The starting design is an antibody Fv modelled against a DUF3562 domain-containing protein, resting on a largely helical surface and a neighbouring loop.

Target: MADRAREDEAIHGVVERLTDDLSATRSPAEVEAAVAKAHASFTGRPVREFVPVLVERKARALLSDSRAGQ

Starting design: VH: QVQLQESGPGLVKPSETLSLTCTVSGYSISSGSELGWIRQPPGKGLEWIGSIVYLLETYYNPSLKTRVTISVDTSKNQFSLKLSSVTAADTAVYYCARIPFIRRGGRYYSPDGFDIWGQGTMVTVSS VL: QSALTQPPSASGSPGQSVTISCTGTSSDVRNLNYVSWYQQHPGKAPKLMIYEDSKRPSGVPDRFSGSKSGNTASLTVSGLQAEDEADYYCSSESGSLAGVFGGGTKLTVL

This is the structural model for those sequences.
């Protein structure tokens, strides 16, 4: 319960940071979609503490790809 | 003081498996980081082989993916590289290196850069 | 052939500035993600000089600076000193988080 709430708060922080960082080239909706996709790719992993770190890296990489910018 | 050190045989025969170990000191592998292998053929540039985030993800260079395995032994605080079916093209200095997970403001982030490297070990593939 | 292209060499005189470029040349790295830069002296392991395009690790002098515009990153070494003579590599990630290094630039101090 508390660990899931902490993870959800961290993922919200990822969305906020990427929205700010990429505002010149990406909409908030695009950022939210990329973060959700990256987050879903870690479903079922037994260790959760560092999932938001990898979500941020993966979502940023996806949003930097010209194909994802469509 | 965090240190990484490569170990393993310096000579490997063609078609065999190159096997290297990186010993991590100064922190526990299970406490979180990205651990990578990078190689450099003599007189040439750096080539990323792959990396592992323990119990989360393993990433491999697509050109090597079918021949490479990276694994962790937490009891020895080591991570390892196996590269199968080697040829002379695999002759290189092999480095292990770390990308840290840094705690900042109640969260972790990754700077996405290898901040600590081993000294490297030369592996020659020769009959 | 690296997906990140660097000039094979660069040079400058002591006290001058030199800029080394790093350009994404494949679909996987055409719009660069975060770029890092490494310095390597002969026979030594690489040393991280720049991460996240422009940030310096502790202990790296501020005469090393990084920037990025579009698909090209740059490392600038100002106040050039003899010990700056080394190979320099840029690095970035593909969308699948596969690491990529540039081909390297040999910097000569004249």
């Amino acid at each position: 319960m508390a660990d899931r709430a902490r993870e959800d708060e961290a993922i919200h922080g990822v969305v906020e940071r990427l929205t700010d960082d990429l505002s010149a080239t990406r909409s908030p909706a695009e950022v939210e979609a990329a973060v959700a996709k990256a987050h879903a790719s870690f479903t079922g992993r037994p260790v959760r503490e560092f999932v938001p770190v990898l979500v941020e890296r993966k979502a940023r990489a996806l949003l930097s790809d010209s194909r994802a910018g469509q | 003081q965090v240190q990484l050190q490569e170990s393993g045989p310096g000579l490997v025969k063609p078609s065999e498996t190159l096997s290297l170990t990186c010993t991590v000191s100064g922190y526990s592998i299970s406490s979180g980081s990205e651990l990578g292998w990078i190689r450099q053929p003599p007189g040439k540039g750096l080539e990323w082989i792959g990396s592992i985030v323990y119990l989360l993800e393993t990433y491999y260079n697509p050109s090597l993916k079918t021949r490479v395995t990276i694994s962790v032994d937490t009891s020895k605080n080591q991570f390892s590289l196996k590269l199968s079916s080697v040829t002379a093209a695999d002759t290189a200095v092999y480095y292990c290196a770390r990308i840290p997970f840094i705690r900042r403001g109640g969260r972790y982030y990754s700077p996405d850069g290898f901040d600590i490297w081993g000294q490297g070990t030369m592996v020659t593939v020769s009959s | 052939q690296s997906a990140l292209t660097q000039p094979p060499s660069a040079s400058g005189s002591p006290g001058q500035s030199v800029t080394i470029s790093c350009t994404g040349t494949s679909s996987d790295v055409r719009n660069l993600n975060y770029v890092s830069w490494y310095q390597q002296h002969p026979g030594k392991a690489p040393k991280l000089m720049i991460y996240e395009d422009s940030k310096r690790p502790s202990g790296v002098p501020d005469r090393f600076s990084g920037s990025k515009s579009g698909n090209t990153a740059s490392l600038t070494v100002s106040g050039l000193q003899a010990e700056d003579e080394a190979d320099y590599y840029c690095s970035s990630e593909s969308g699948s988080l596969a690491g990529v290094f540039g081909g390297g630039t040999k910097l000569t101090v004249l």

Numbering is sequential along each chain. Antibody residues carry HC (heavy chain) or LC (light chain), and unprefixed residues belong to the target. All structures and outcomes here are computed, and none comes from an assay.

HC V53, L55, L56 and F101 cover a hydrophobic patch formed by V47, F50, V53 and L54. Beside it, HC E34, HC D112 and LC E93 form salt bridges with R57, while LC CDR1 reaches toward the target's C-terminus. Each mutant is built on and compared with the best design so far, called the reference.

N to L at LC position 31 comes out level in the prediction. The asparagine lies against S66 and the leucine against S64, apparently an even trade.

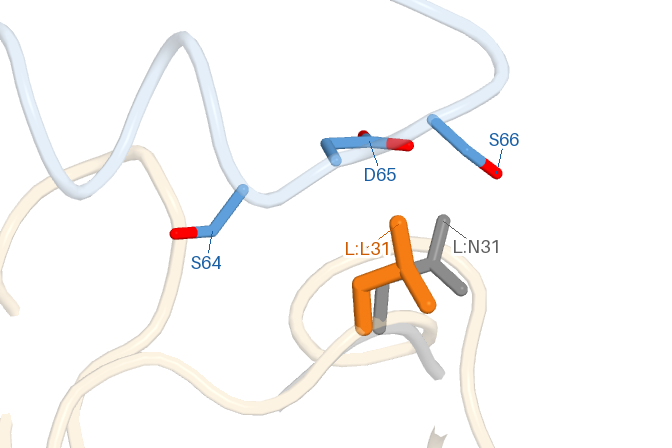
LC N to L at position 31 near target S64, D65 and S66, with the old side chain gray, the new one orange and the target's residues blue. Each close-up shows one of several predicted models, with close polar atoms joined by dashes; the text follows the consensus of the predictions, so the two can differ.

With E to Y at HC position 57, the mutant comes out far behind. The glutamate touches F42 and pairs with R45. Tyrosine contacts both, reaches L54 and hydrogen-bonds to the P46 backbone, but the pose shifts, pulling HC L55 off V47 and HC L56 off R45. A bulky, uncharged ring seems a poor fit here.

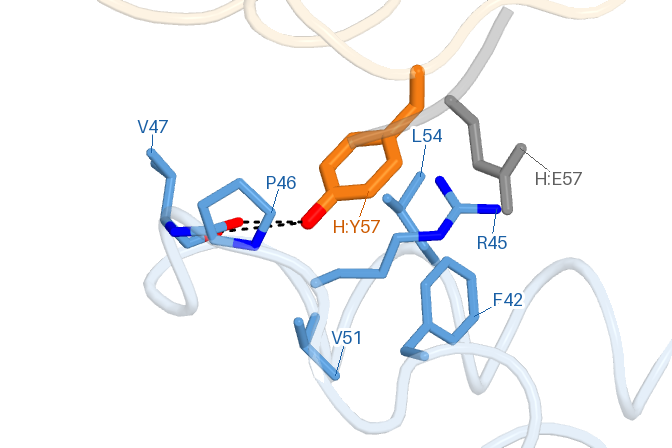
HC E to Y at position 57, with target F42, R45, P46 and L54.

Pairing Y to D at HC position 109 with S to G at HC position 110 puts the mutant behind. The original residues only graze V53 and, for the serine, R57, and neither replacement holds a contact. Such small losses explain little, though a change in loop shape might.

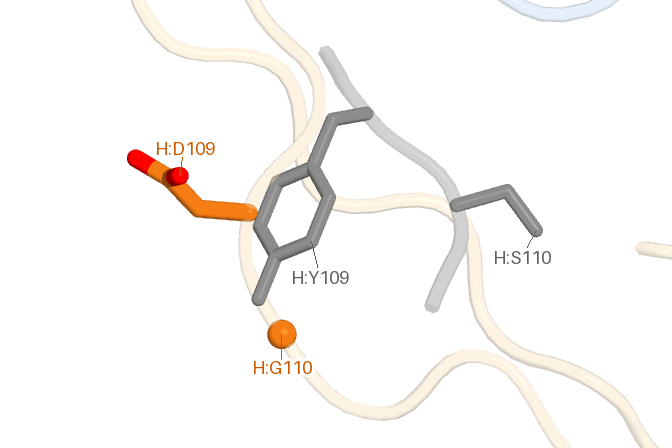
HC Y to D at position 109 and S to G at position 110, with the old binder overlaid on the new pose.

E to A at HC position 34 comes out behind in the prediction. Alanine cannot keep the salt bridge to R57, and a new hydrogen bond from HC S110 to that arginine apparently fails to compensate.

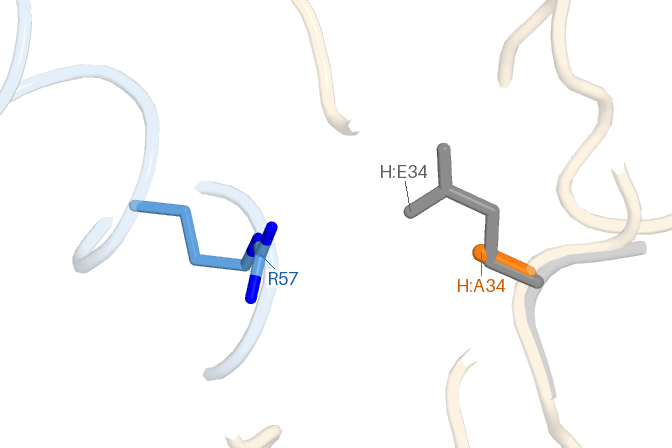
HC E to A at position 34, with target R57.

Substituting F to S at HC position 101 and L to E at LC position 97 leaves the mutant behind. The phenylalanine packs against F50 and V53, whereas serine only skims E49 and F50. The leucine's contacts with R57 and K58 vanish, and the pose moves. Lost nonpolar packing is a plausible cause, but the substitutions cannot be judged separately.

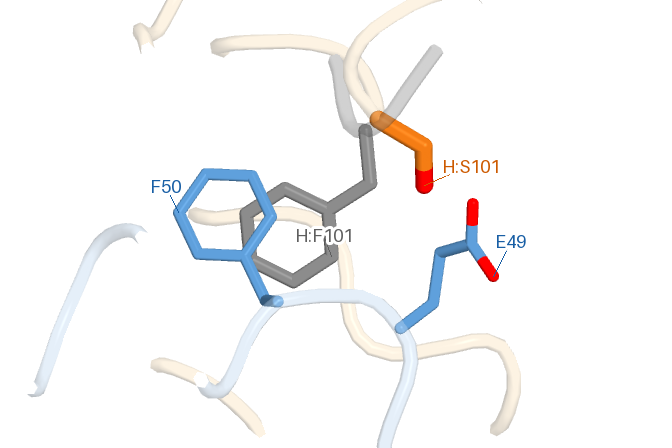
HC F to S at position 101 near target E49 and F50, with the old binder overlaid on the new pose.

The mutant combining E to K at HC position 57 and F to N at HC position 101 comes out far behind. The model cannot place it reliably, so its contacts are unknown. Lysine reverses a charge beside R45 and asparagine removes a ring from the hydrophobic patch, and either could be responsible.

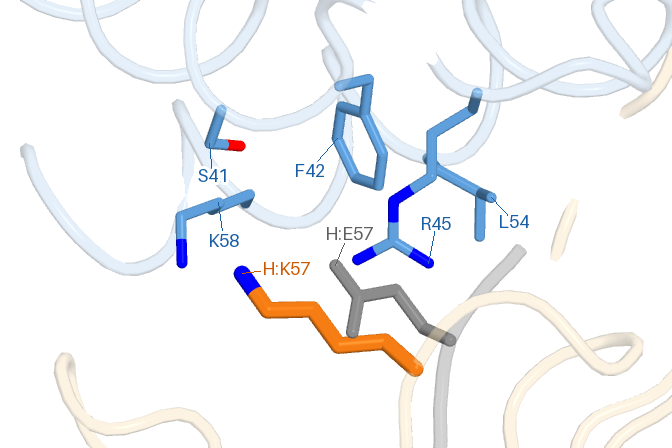
HC E to K at position 57, with target F42, R45, L54 and K58.

E to D at LC position 93 leaves the prediction about where it was. The shorter acid still forms the salt bridge with R57, suggesting some latitude in length.

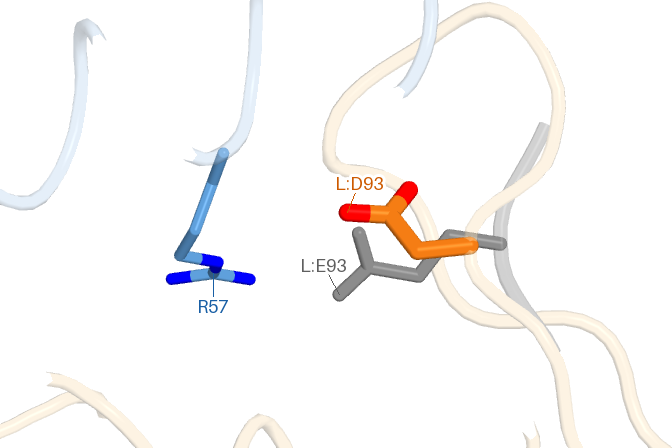
LC E to D at position 93, with target R57.

At HC position 57, E to D comes out about even. Aspartate keeps the F42 contact but gives up the bridge to R45, so that pairing looks dispensable. Alongside the tyrosine and lysine mutants, this suggests the position prefers a compact, acidic residue.

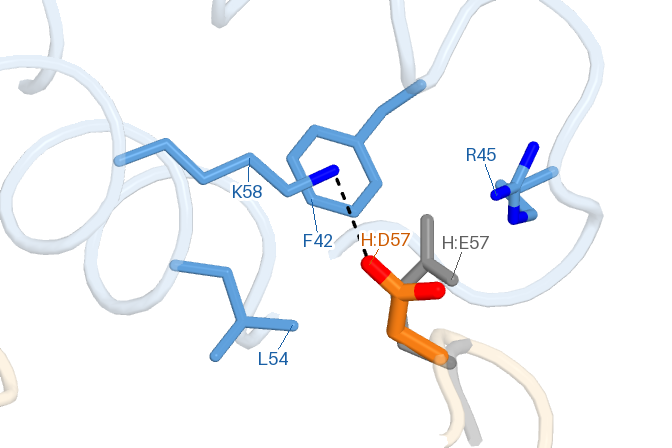
HC E to D at position 57, with target F42, R45, L54 and K58.

S to G at LC position 27 makes no real difference to the prediction. The serine only brushes D65 and R67, so glycine has little to lose.

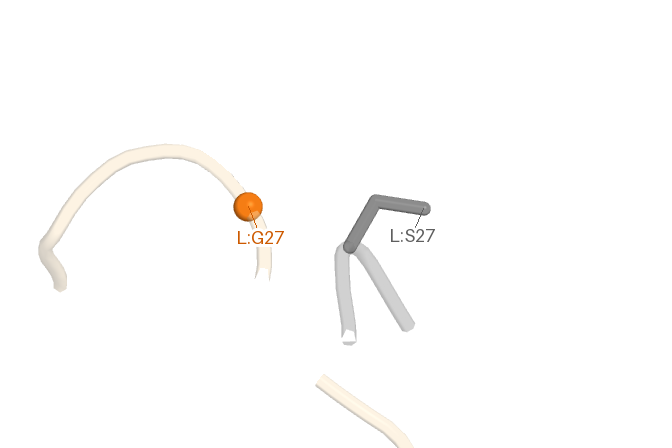
LC S to G at position 27.

Y to R at HC position 59 comes out ahead and becomes the reference. The tyrosine hardly reaches L54, and the arginine sits near R57, where like charges should repel. Around it, however, HC E57 switches its salt bridge from R45 to R57, HC F101 gains L54, and LC D28 makes a backbone hydrogen bond with S66, while LC E93 and LC L97 let go of R57. The benefit may come from this rearrangement.

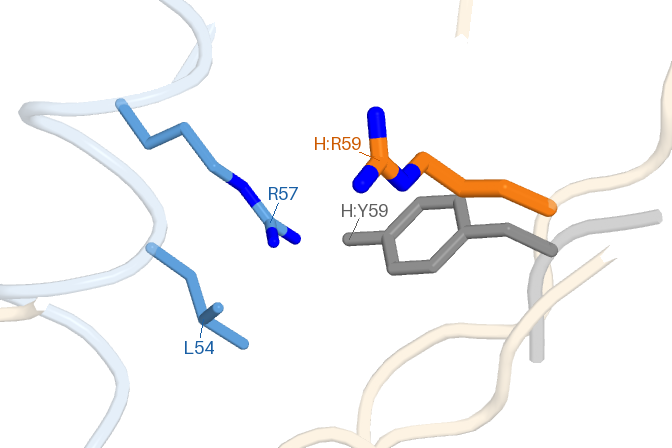
HC Y to R at position 59, with target L54 and R57.

Together, L to I at HC position 56 and Y to S at HC position 109 come out behind the new reference. Isoleucine retains F50, L54 and the backbone bond to R45, trading packing on R45 for F42 and V47. Serine, like the tyrosine, just grazes V53. The bridge from HC E57 to R57 and some LC backbone bonds disappear, which may matter more, though neither substitution is isolated.

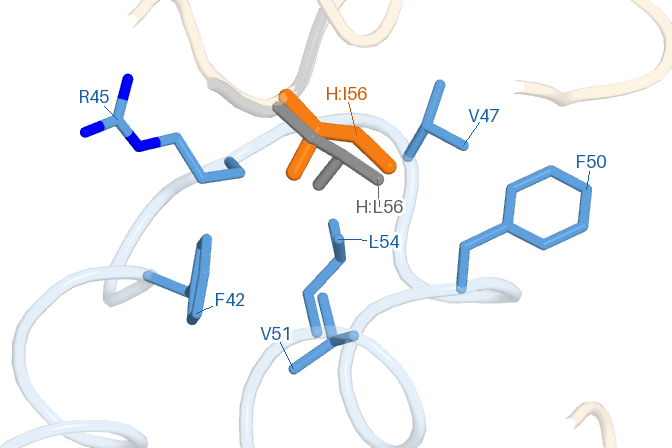
HC L to I at position 56, with target F42, R45, V47, F50 and L54.

L to M at HC position 56, with S to K at LC position 96, comes out ahead in the prediction, and both are carried forward. Methionine keeps packing against R45 and L54, exchanges F50 for V47, and loses the backbone bond to R45. Lysine gives up the serine's hydrogen bonds to D65. Elsewhere, HC Y108 gains V53 and LC E93 gains A61. Flexible methionine may suit the patch, but the credit cannot be divided.

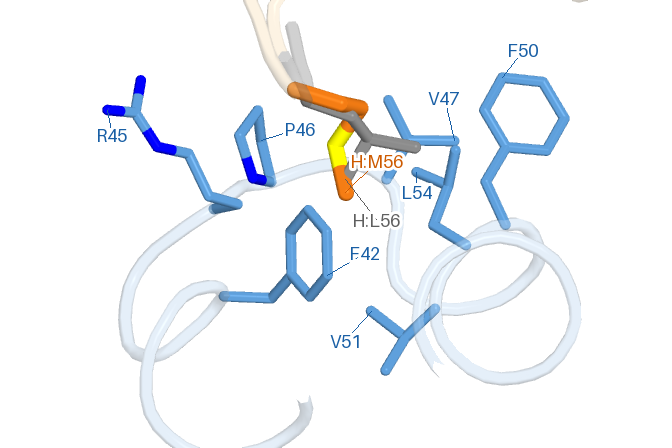
HC L to M at position 56, with target R45, V47, F50 and L54.

G to A at LC position 95 ends up level with this reference. Glycine's backbone bond to A61 gives way to alanine's contacts with S64 and D65, and LC E93 regains R57. The changes seem to cancel.

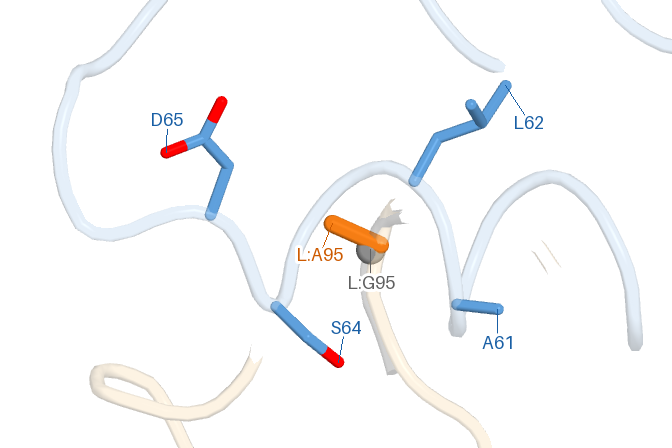
LC G to A at position 95, with target A61, S64 and D65.

For L to G at LC position 97, the prediction is essentially unchanged. The leucine has no lasting target contact in this reference, and neither does glycine. Losing the bond from LC G95 to A61 appears to cost little.

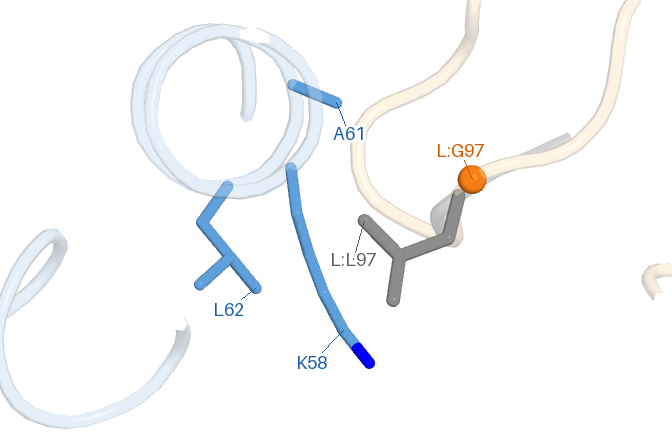
LC L to G at position 97, with target K58, A61 and L62.

D to R at HC position 112, combined with D to W at LC position 28, comes out ahead and becomes the reference. Arginine lies against R57, as the aspartate did, despite the like charge. Tryptophan replaces glancing contacts with S64 and D65 by a backbone hydrogen bond to S64. HC R59 now packs against R57, and LC E93 bridges to it as HC E34 lets go. Arginines can stack when acids nearby offset their charge, which might apply here, but either substitution could be behind the gain.

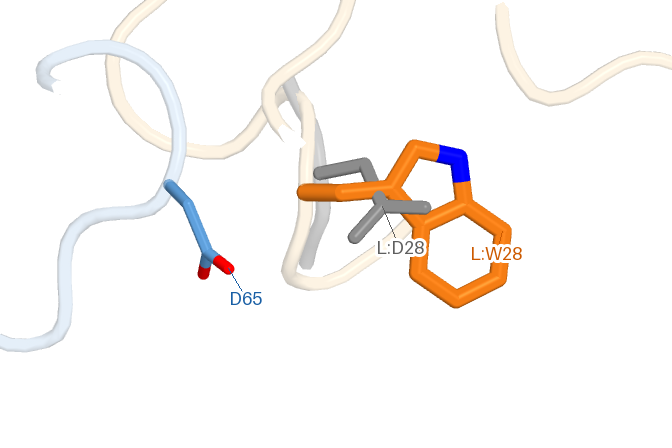
LC D to W at position 28, with target D65.

Y to S at HC position 109 plus N to T at LC position 33 comes out behind in the prediction. Serine again only brushes V53, and threonine mostly loses the asparagine's contact with R60. LC N31 drops its hydrogen bonds to T25 and the L63 backbone, and HC L55 leaves V47. These losses may outweigh the restored bridge from HC E34 to R57.

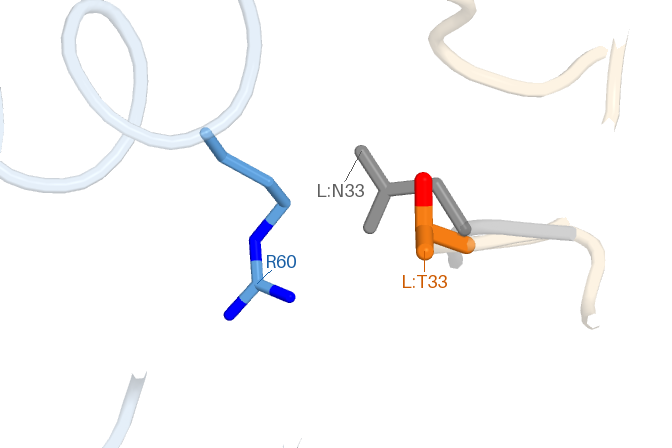
LC N to T at position 33 near target R60, with the old binder overlaid on the new pose.

The best design overall carries HC M56, R59 and R112 with LC W28 and K96. It comes out far ahead of the start in the prediction, with a confidently modelled interface.

Final design: VH: QVQLQESGPGLVKPSETLSLTCTVSGYSISSGSELGWIRQPPGKGLEWIGSIVYLMETRYNPSLKTRVTISVDTSKNQFSLKLSSVTAADTAVYYCARIPFIRRGGRYYSPRGFDIWGQGTMVTVSS VL: QSALTQPPSASGSPGQSVTISCTGTSSWVRNLNYVSWYQQHPGKAPKLMIYEDSKRPSGVPDRFSGSKSGNTASLTVSGLQAEDEADYYCSSESGKLAGVFGGGTKLTVL

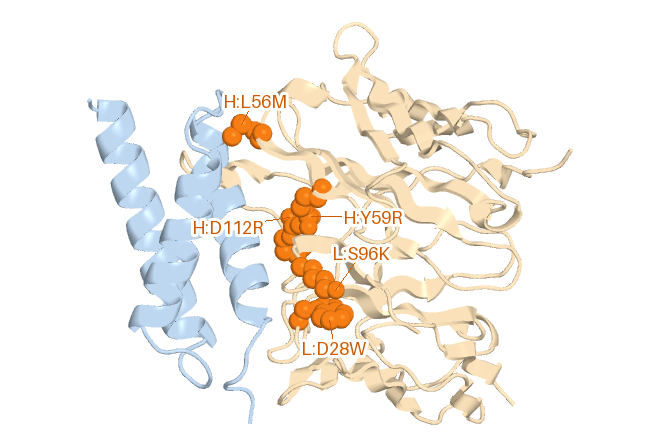
The final complex, with the target pale blue, the binder pale orange and side chains that differ from the start as orange spheres.

For this target, the predictions favor hydrophobic cover over V47, F50, V53 and L54, supplied by HC V53, L55, M56, F101 and Y108. They favor acids around R57, at HC 57 and LC 93, and accommodate arginines at HC 59 and 112 alongside them, so simple charge matching is an incomplete guide. Toward the target's C-terminus, LC N33 and Y34 rest on R60, while LC W28, R30, N31 and G95 hold S64 through backbone hydrogen bonds.

The predictions argue against tyrosine at HC 57 and alanine at HC 34. Lysine at HC 57, small polar residues at HC 101 and replacements for HC Y109 also look risky, although each appears only alongside another substitution. LC 27, 31, 95 and 97 each tolerate a substitution in the reference where it is tried, so they may offer more freedom.